# Tuning a nanobody against a DUF86 protein

A lone aspartate stands out on a largely helical, mostly uncharged patch of the target, a DUF86 domain-containing protein from Rathayibacter. The structures and binding effects described here are all computed, not measured.

Target sequence: MTGPDEGGTTQDRFTARPRRPAEDTDKRSRLILEADRLLSRLDRAARDGEDEFIRPVSDSRDIGALALITLAEFVHRDLPAAVVAQLPGDAVEGLRATRNIAAHNYAALDNERLWTTVTVHAPALLHTIRAALLDG

Starting nanobody: EVQLVESGGGVVQPGGSLRLSCVASRIIVRFSVMAWYRQTPGNQRDWLATIWPGGGTSYADSVKGRFTVSRDNAKNTVYLQMNSLRPEDTALYYCRDLRNDYWGQGTLVTVSS

Predicted starting complex, target first:
């Protein structure tokens, strides 16, 4: 067992008044970093272009599919409700549907539809998430 | 770089309607996440509505049911239809490209008796 640094330790315990300073900033910063990591992975998946992505064997497509699974987990598990409320419901449902096919029936994926998700829809979701986290 | 030009602001009576336009250049709005914000005196810009690639939309509770965001892809333009306007809707209204983090210069809406 190790005792990692969890953050958020000091002034919380003595006042009923809500506090917004370092603890909220640290959590928000970690979520922004996660969003940026996912954006970077999607960019990596798209780097060699659509023709490479849709080939019968494509490492880029595998990276993209995994990034979408990770994004679906991020949206479901980690984001505050106020951030999720800014996302269009059909985009969240579309992401969930794509994650389910990628996780359970990868061979059935429509590669051109996946390309559009990786290059347009998932970055749009992440840019919305990032803006909402920065705005507070 | 991206340019966003808002228009359609003006003075209206309570209960009135306005449609704001945001004409974009150097991006394609169909592939971008476009949002409307407003700023009241002395405050930060508040998020109002977002429209996505694929046409999905979301709204802040304060405007849901009264405001509608839409776009015309052929004109590369995003709209905010504002109905049932109230004095508290008086603000400077901005469109924003969330993908590239660019803002327009704003258009003023005044709702007054």
């Amino acid at each position: 067992m190790t005792g990692p640094d969890e953050g958020g330790t000091t002034q919380d315990r003595f006042t009923a008044r809500p506090r917004r300073p370092a603890e909220d900033t640290d959590k928000r910063s970690r979520l922004i970093l996660e969003a940026d990591r996912l954006l970077s992975r999607l960019d990596r998946a798209a780097r060699d272009g659509e023709d490479e992505f849709i080939r019968p064997v494509s490492d880029s497509r595998d990276i993209g599919a995994l990034a979408l699974i990770t994004l679906a987990e991020f949206v479901h598990r980690d984001l505050p409700a106020a951030v999720v409320a800014q996302l269009p419901g059909d985009a969240v449902e579309g992401l969930r549907a794509t994650r389910n096919i990628a996780a359970h029936n990868y061979a059935a994926l429509d590669n051109e539809r996946l390309w559009t998700t990786v290059t347009v829809h998932a970055p749009a979701l992440l840019h919305t998430i990032r803006a909402a986290l920065l705005d507070g | 770089e991206v340019q966003l030009v808002e228009s359609g602001g003006g003075v209206v009576q309570p209960g009135g309607s306005l449609r704001l336009s945001c004409v974009a250049s150097r991006i394609i709005v169909r592939f971008s996440v476009m949002a409307w914000y407003r700023q009241t005196p002395g405050n930060q810009r508040d998020w109002l509505a977002t429209i996505w690639p694929g046409g999905g939309t979301s709204y802040a509770d304060s405007v849901k049911g009264r405001f509608t965001v839409s776009r015309d892809n052929a004109k590369n333009t995003v709209y905010l239809q504002m109905n049932s306007l109230r004095p508290e809707d008086t603000a400077l209204y901005y469109c924003r490209d969330l993908r590239n983090d660019y803002w327009g210069q704003g258009t003023l809406v005044t709702v007054s008796s």

Numbering runs sequentially along each chain, without an antibody scheme.

That aspartate, Asp135, forms a salt bridge with the binder's Arg96 and a hydrogen bond with its Tyr37. The binder's CDR2 loop covers the target around Pro88 and Ala124, while CDR3 meets target His127, Thr128 and Ala131. Each round builds on the current lead, initially this design.

## CDR2 and the neighbouring loops

Round 1 puts phenylalanine in place of the binder's Trp52, glutamine in place of Pro53 and histidine in place of Gly56. Predicted affinity is much lower. Trp52 and Pro53 had covered a hydrophobic surface including target Pro88, Val120 and Leu125. Disturbing that cover may be costly, but the variant has no reliable pose to inspect.

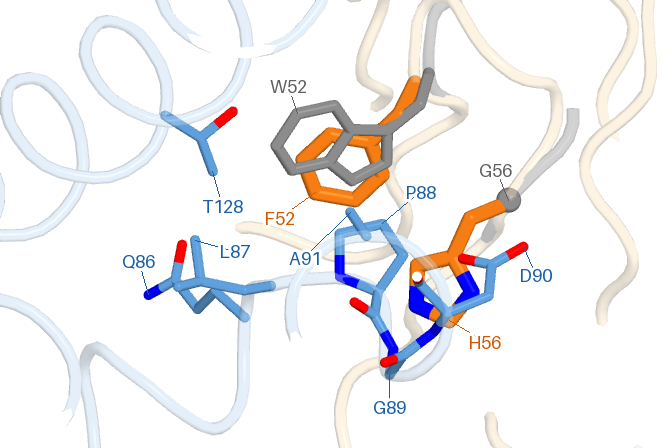
Phe52 and His56 overlaid on the lead's pose near target Pro88 and Thr128, with old side chains gray, new ones orange and target residues blue. Dashes in these pictures mark polar contacts in a single prediction; some don't hold up in repeat predictions, and the text doesn't count them.

Round 2 tries tyrosine in place of Phe31, lysine in place of Ser58 and valine in place of Leu98. Predicted affinity is lower. Ser58 had hydrogen-bonded to the backbone of target Gln86, and Leu98 had touched target Thr128 and Ala131. A long lysine or shorter valine might fit poorly, though their placement is uncertain.

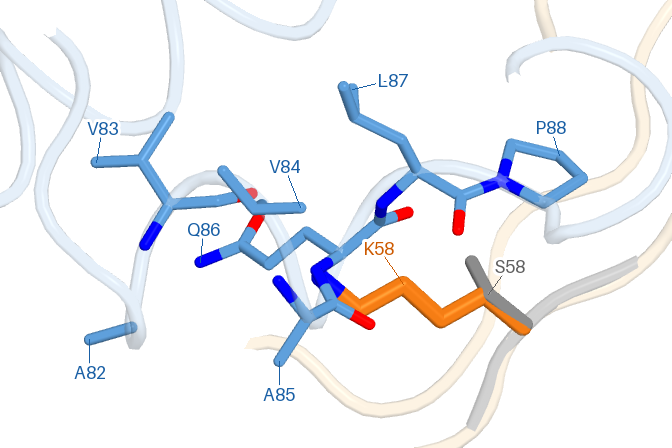
Lys58 overlaid on the lead's pose near target Gln86 and Pro88.

Round 3 uses tyrosine in place of both Phe31 and Asn100, and predicted affinity is much higher. Neither position holds a lasting contact with the target before or after, so contacts do not explain the gain. Both changes pass into the current lead.

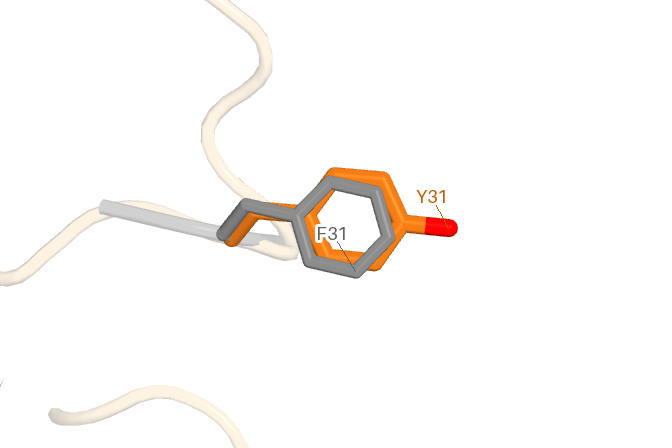
Tyr31 in place of phenylalanine, with the old binder overlaid on the new pose and no target residue nearby.

With glutamate in place of Gly56 and threonine in place of Ser58, round 4 gives much lower predicted affinity. Gly56 had no stable contact, while Ser58 bonded to target Gln86. The larger side chains may crowd this version of CDR2, but no dependable pose emerges.

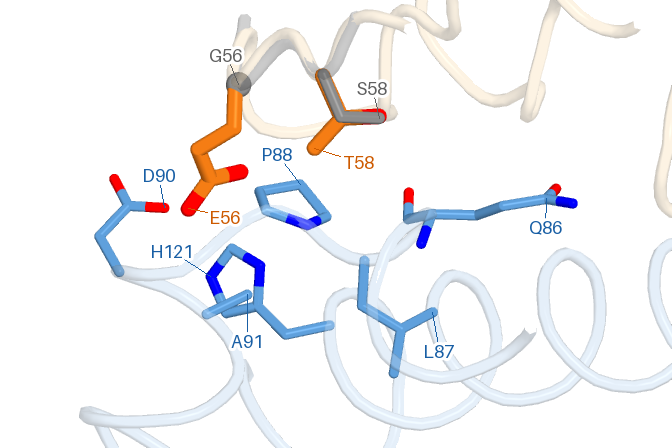
Glu56 and Thr58 overlaid on the lead's pose near target Gln86 and Pro88.

Round 5 sets methionine in place of Thr50, threonine in place of Ser58 and phenylalanine in place of Leu98. Predicted affinity falls steeply. The new contacts are unresolved, though a rigid ring might be too bulky where leucine met target Thr128 and Ala131.

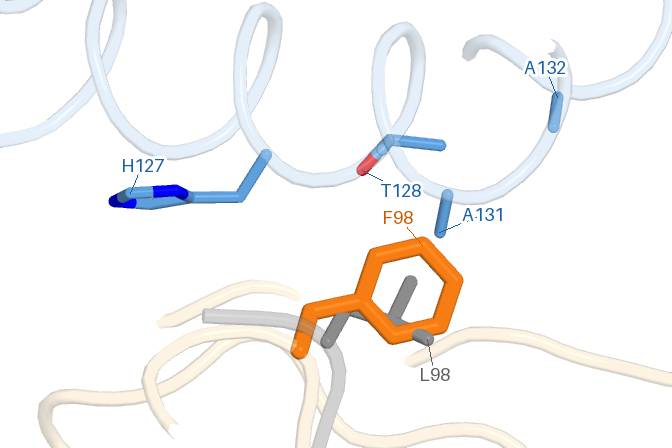
Phe98 overlaid on the lead's pose near target Thr128 and Ala131.

Round 6 combines phenylalanine in place of Trp52, glutamate in place of Gly56 and threonine in place of Ser58. Predicted affinity is much higher, and this becomes the current lead. On the target, the smaller ring keeps Pro88, Ala124 and Leu125, gives up Leu87 and Ala91, and picks up Thr128. Binder Glu56 reaches target Pro88. Binder Thr58 retains the backbone hydrogen bond and, with its extra methyl group, nestles against target Gln86, Leu87 and Pro88. Binder Leu98 loses target Ala131.

Only Phe52 separates this variant from round 4, so the smaller ring is decisive in this setting, perhaps by leaving room for its new neighbours. Its effect without them is untested.

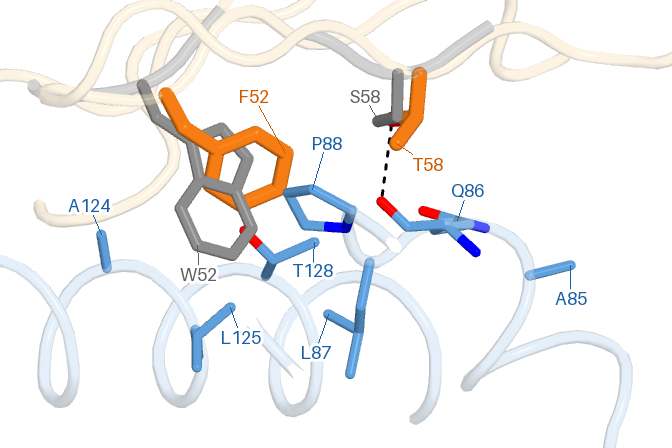
The changes to Phe52 and Thr58 beside target Gln86, Pro88 and Leu125.

## Around target Ala124 and Pro88

Round 7 introduces phenylalanine in place of the binder's Val33 and lysine in place of Gly54. Predicted affinity drops sharply. Val33 had rested on target Ala124, and Gly54 had grazed target His121. Space may be tight there, although the variant cannot be placed reliably.

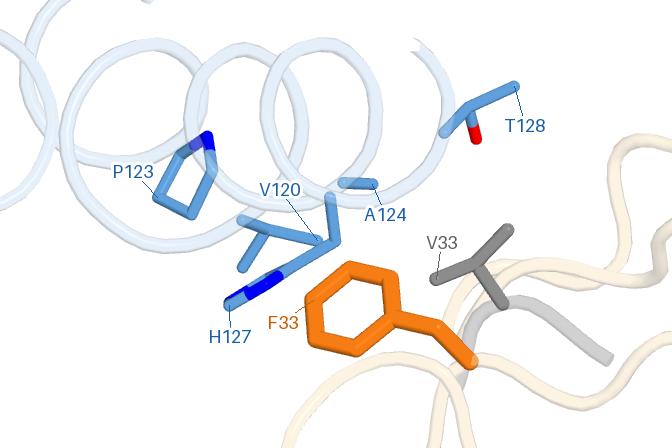
The change to Phe33 beside target Ala124 and His127.

Asparagine in place of Thr58 and proline in place of Leu98 make predicted affinity much lower in round 8. Thr58 had engaged target Gln86 through Pro88, and Leu98 target His127 and Thr128. Asparagine lacks threonine's methyl and proline may distort CDR3, but the resulting arrangement is unclear.

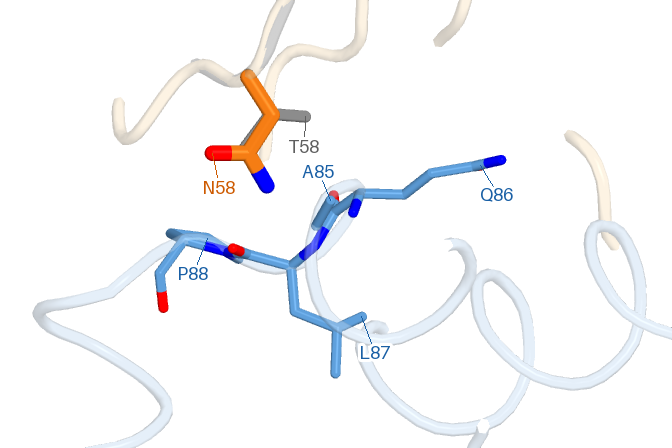
Asn58 overlaid on the lead's pose near target Gln86 and Pro88.

Round 9 puts proline in place of Val33 and tryptophan in place of Phe52. Predicted affinity is far lower. Proline still touches target Ala124, and tryptophan adds target Leu87 to the ring's contacts, yet the nanobody shifts and its Leu98 loses target His127. Wider local contact need not mean a better overall fit, and either change could be responsible.

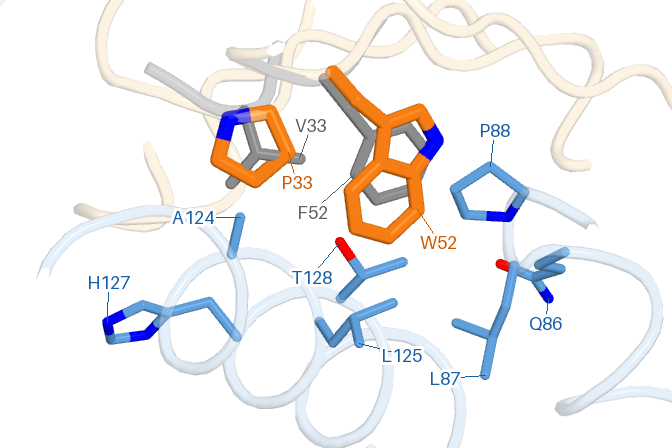
The changes to Pro33 and Trp52 beside target Leu87, Ala124 and His127.

In round 10, asparagine in place of Thr50 and arginine in place of Phe52 leave predicted affinity much lower. Thr50 had only brushed target Thr128, whereas Phe52 sat on largely nonpolar surface. Burying a charge there is plausibly costly, though the pose is unresolved.

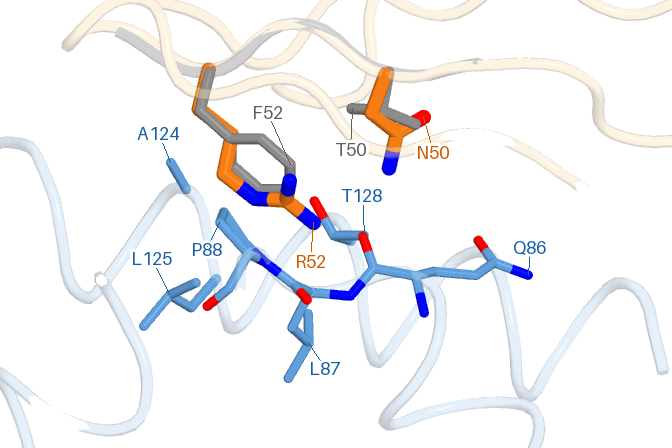
Asn50 and Arg52 overlaid on the lead's pose near target Leu125 and Thr128.

Round 11 tests isoleucine in place of Thr50, serine in place of Phe52 and phenylalanine in place of Pro53. Predicted affinity is again far lower, with no trustworthy pose. Serine probably cannot fill the ring's space, and phenylalanine may crowd the spot where proline met target Val120 and Ala124.

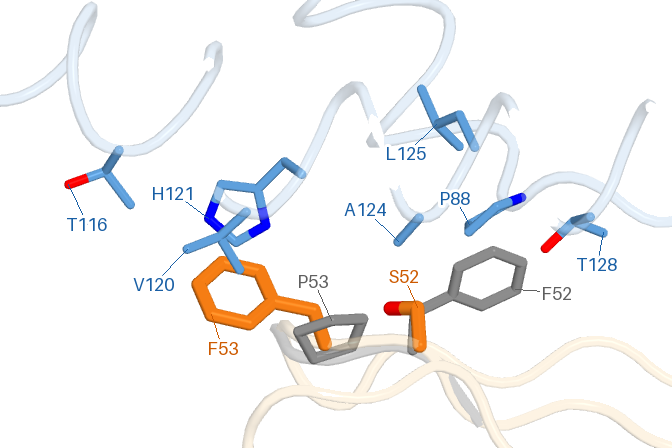
Ser52 and Phe53 overlaid on the lead's pose near target Val120 and Ala124.

## CDR3 and the helix bearing target His127

Round 12 brings methionine in place of the binder's Phe52, isoleucine in place of Leu98 and tyrosine in place of Arg99. Predicted affinity falls a long way. Leu98 and Arg99 had both leaned on target His127. The new contacts are unknown, but keeping positions 52 and 98 hydrophobic is not enough in this combination.

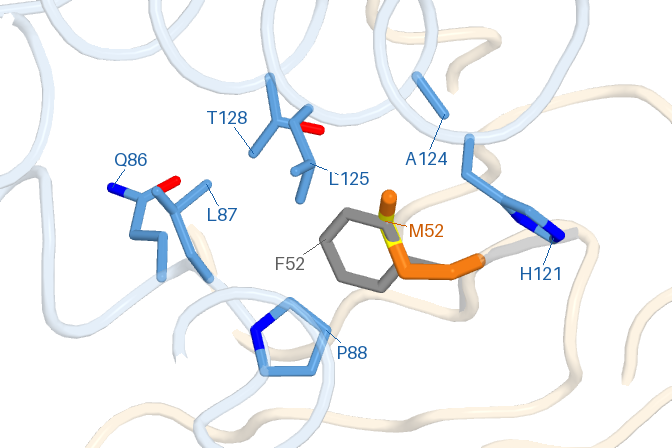
Met52 overlaid on the lead's pose near target Pro88 and Leu125.

Round 13 has phenylalanine in place of both Val33 and Gly54, plus threonine in place of Leu98. The result is much lower predicted affinity and an uncertain pose. The rings may crowd target Ala124 and His121, while threonine offers target His127 and Thr128 less nonpolar surface.

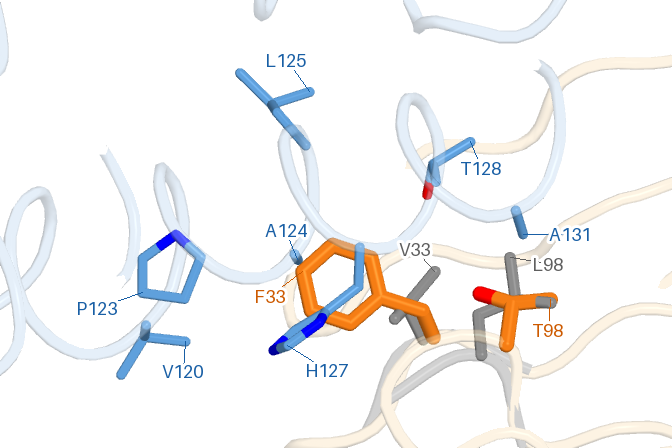
Phe33 and Thr98 overlaid on the lead's pose near target Ala124 and Thr128.

With valine in place of Phe52, glycine in place of Leu98 and tyrosine in place of Arg99, predicted affinity is far lower in round 14. Two side chains that had met target Thr128 shrink, which could leave gaps, though no clear binding geometry emerges.

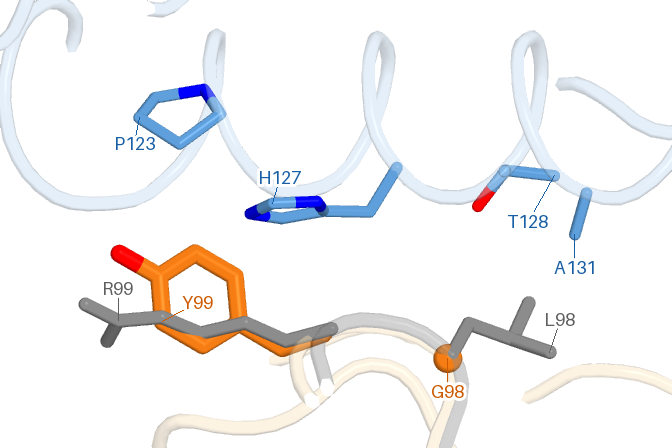
Gly98 and Tyr99 overlaid on the lead's pose near target His127 and Thr128.

Round 15 takes aspartate in place of Glu56, isoleucine in place of Leu98 and alanine in place of Arg99. Predicted affinity drops heavily, and the pose is in doubt. The shorter aspartate and alanine may fail to reach target Pro88 and His127, respectively.

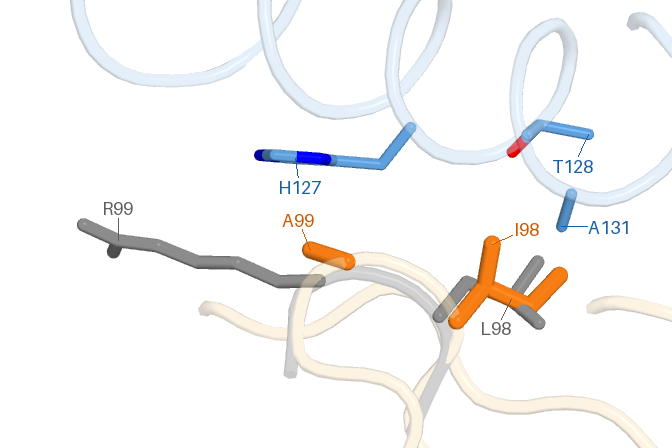
Ile98 and Ala99 overlaid on the lead's pose near target His127 and Thr128.

## The polar edges at target Gln86 and Asp135

Round 16 pairs glutamine in place of the binder's Phe52 with isoleucine in place of Thr58. Predicted affinity is much lower. No firm pose shows why, but glutamine brings a polar amide to nonpolar surface, and isoleucine has no hydroxyl to offer the backbone of target Gln86.

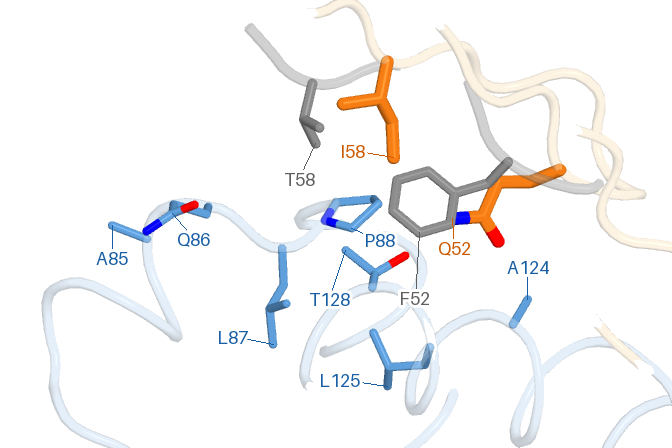
The changes to Gln52 and Ile58 beside target Gln86, Pro88 and Leu125.

Round 17 tries glutamine in place of Arg96 and lysine in place of Arg99, giving far lower predicted affinity. Neutral glutamine cannot keep the salt bridge to target Asp135, and lysine may fit target His127 less well. Lost charge pairing is a plausible cause, but the pose is unreliable and neither change is tested alone.

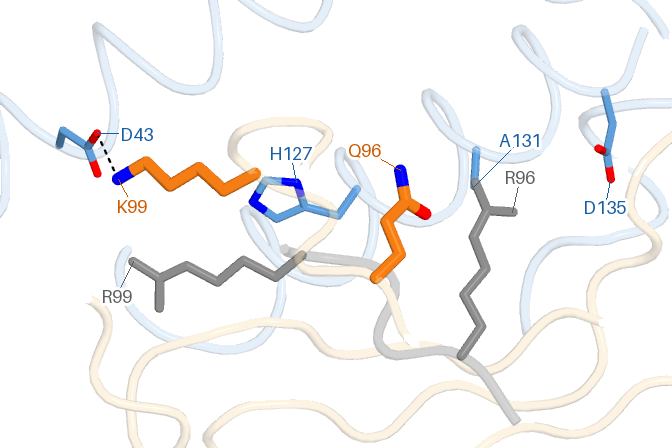
Gln96 and Lys99 in place of arginines, beside target Asp135 and His127.

## The whole interface

The best design overall comes from round 6. It carries Tyr31, Phe52, Glu56, Thr58 and Tyr100, with a confidently modelled interface and much higher predicted affinity than the start.

Final nanobody: EVQLVESGGGVVQPGGSLRLSCVASRIIVRYSVMAWYRQTPGNQRDWLATIFPGGETTYADSVKGRFTVSRDNAKNTVYLQMNSLRPEDTALYYCRDLRYDYWGQGTLVTVSS

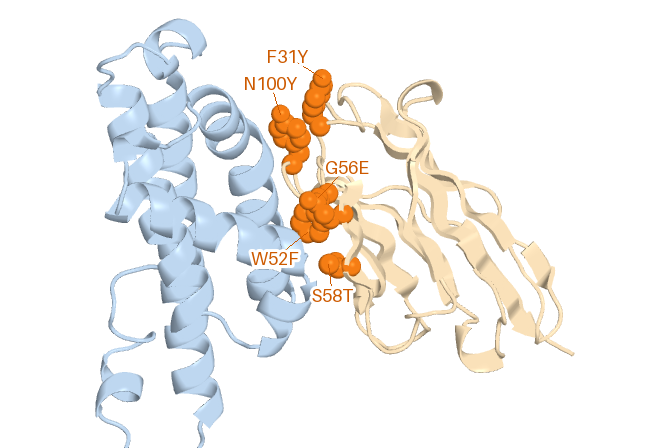
The final complex, with the target pale blue, the binder pale orange and the changed side chains as orange spheres.

The predictions favor a compact hydrophobic centre with polar anchors on either side. At the centre, binder Phe52 covers target Pro88, Ala124, Leu125 and Thr128, flanked by the binder's small Val33 and Pro53. On one side, binder Thr58 bonds to the backbone of target Gln86, with binder Trp47 and Glu56 adding packing. On the other, binder Leu98 and Arg99 lie against target His127, and the binder's positive Arg96 and hydrogen-bonding Tyr37 hold target Asp135. Binder Tyr31 and Tyr100 are favored as a pair, for reasons the contacts do not reveal.

The predictions disfavor combinations that add rings at binder positions 33, 53 or 54, remove the ring at 52, replace Leu98 or neutralize Arg96. Because those changes come in groups, each warning is provisional. Context matters too: Glu56 and Thr58 are disfavored alongside tryptophan at 52, yet favored alongside phenylalanine.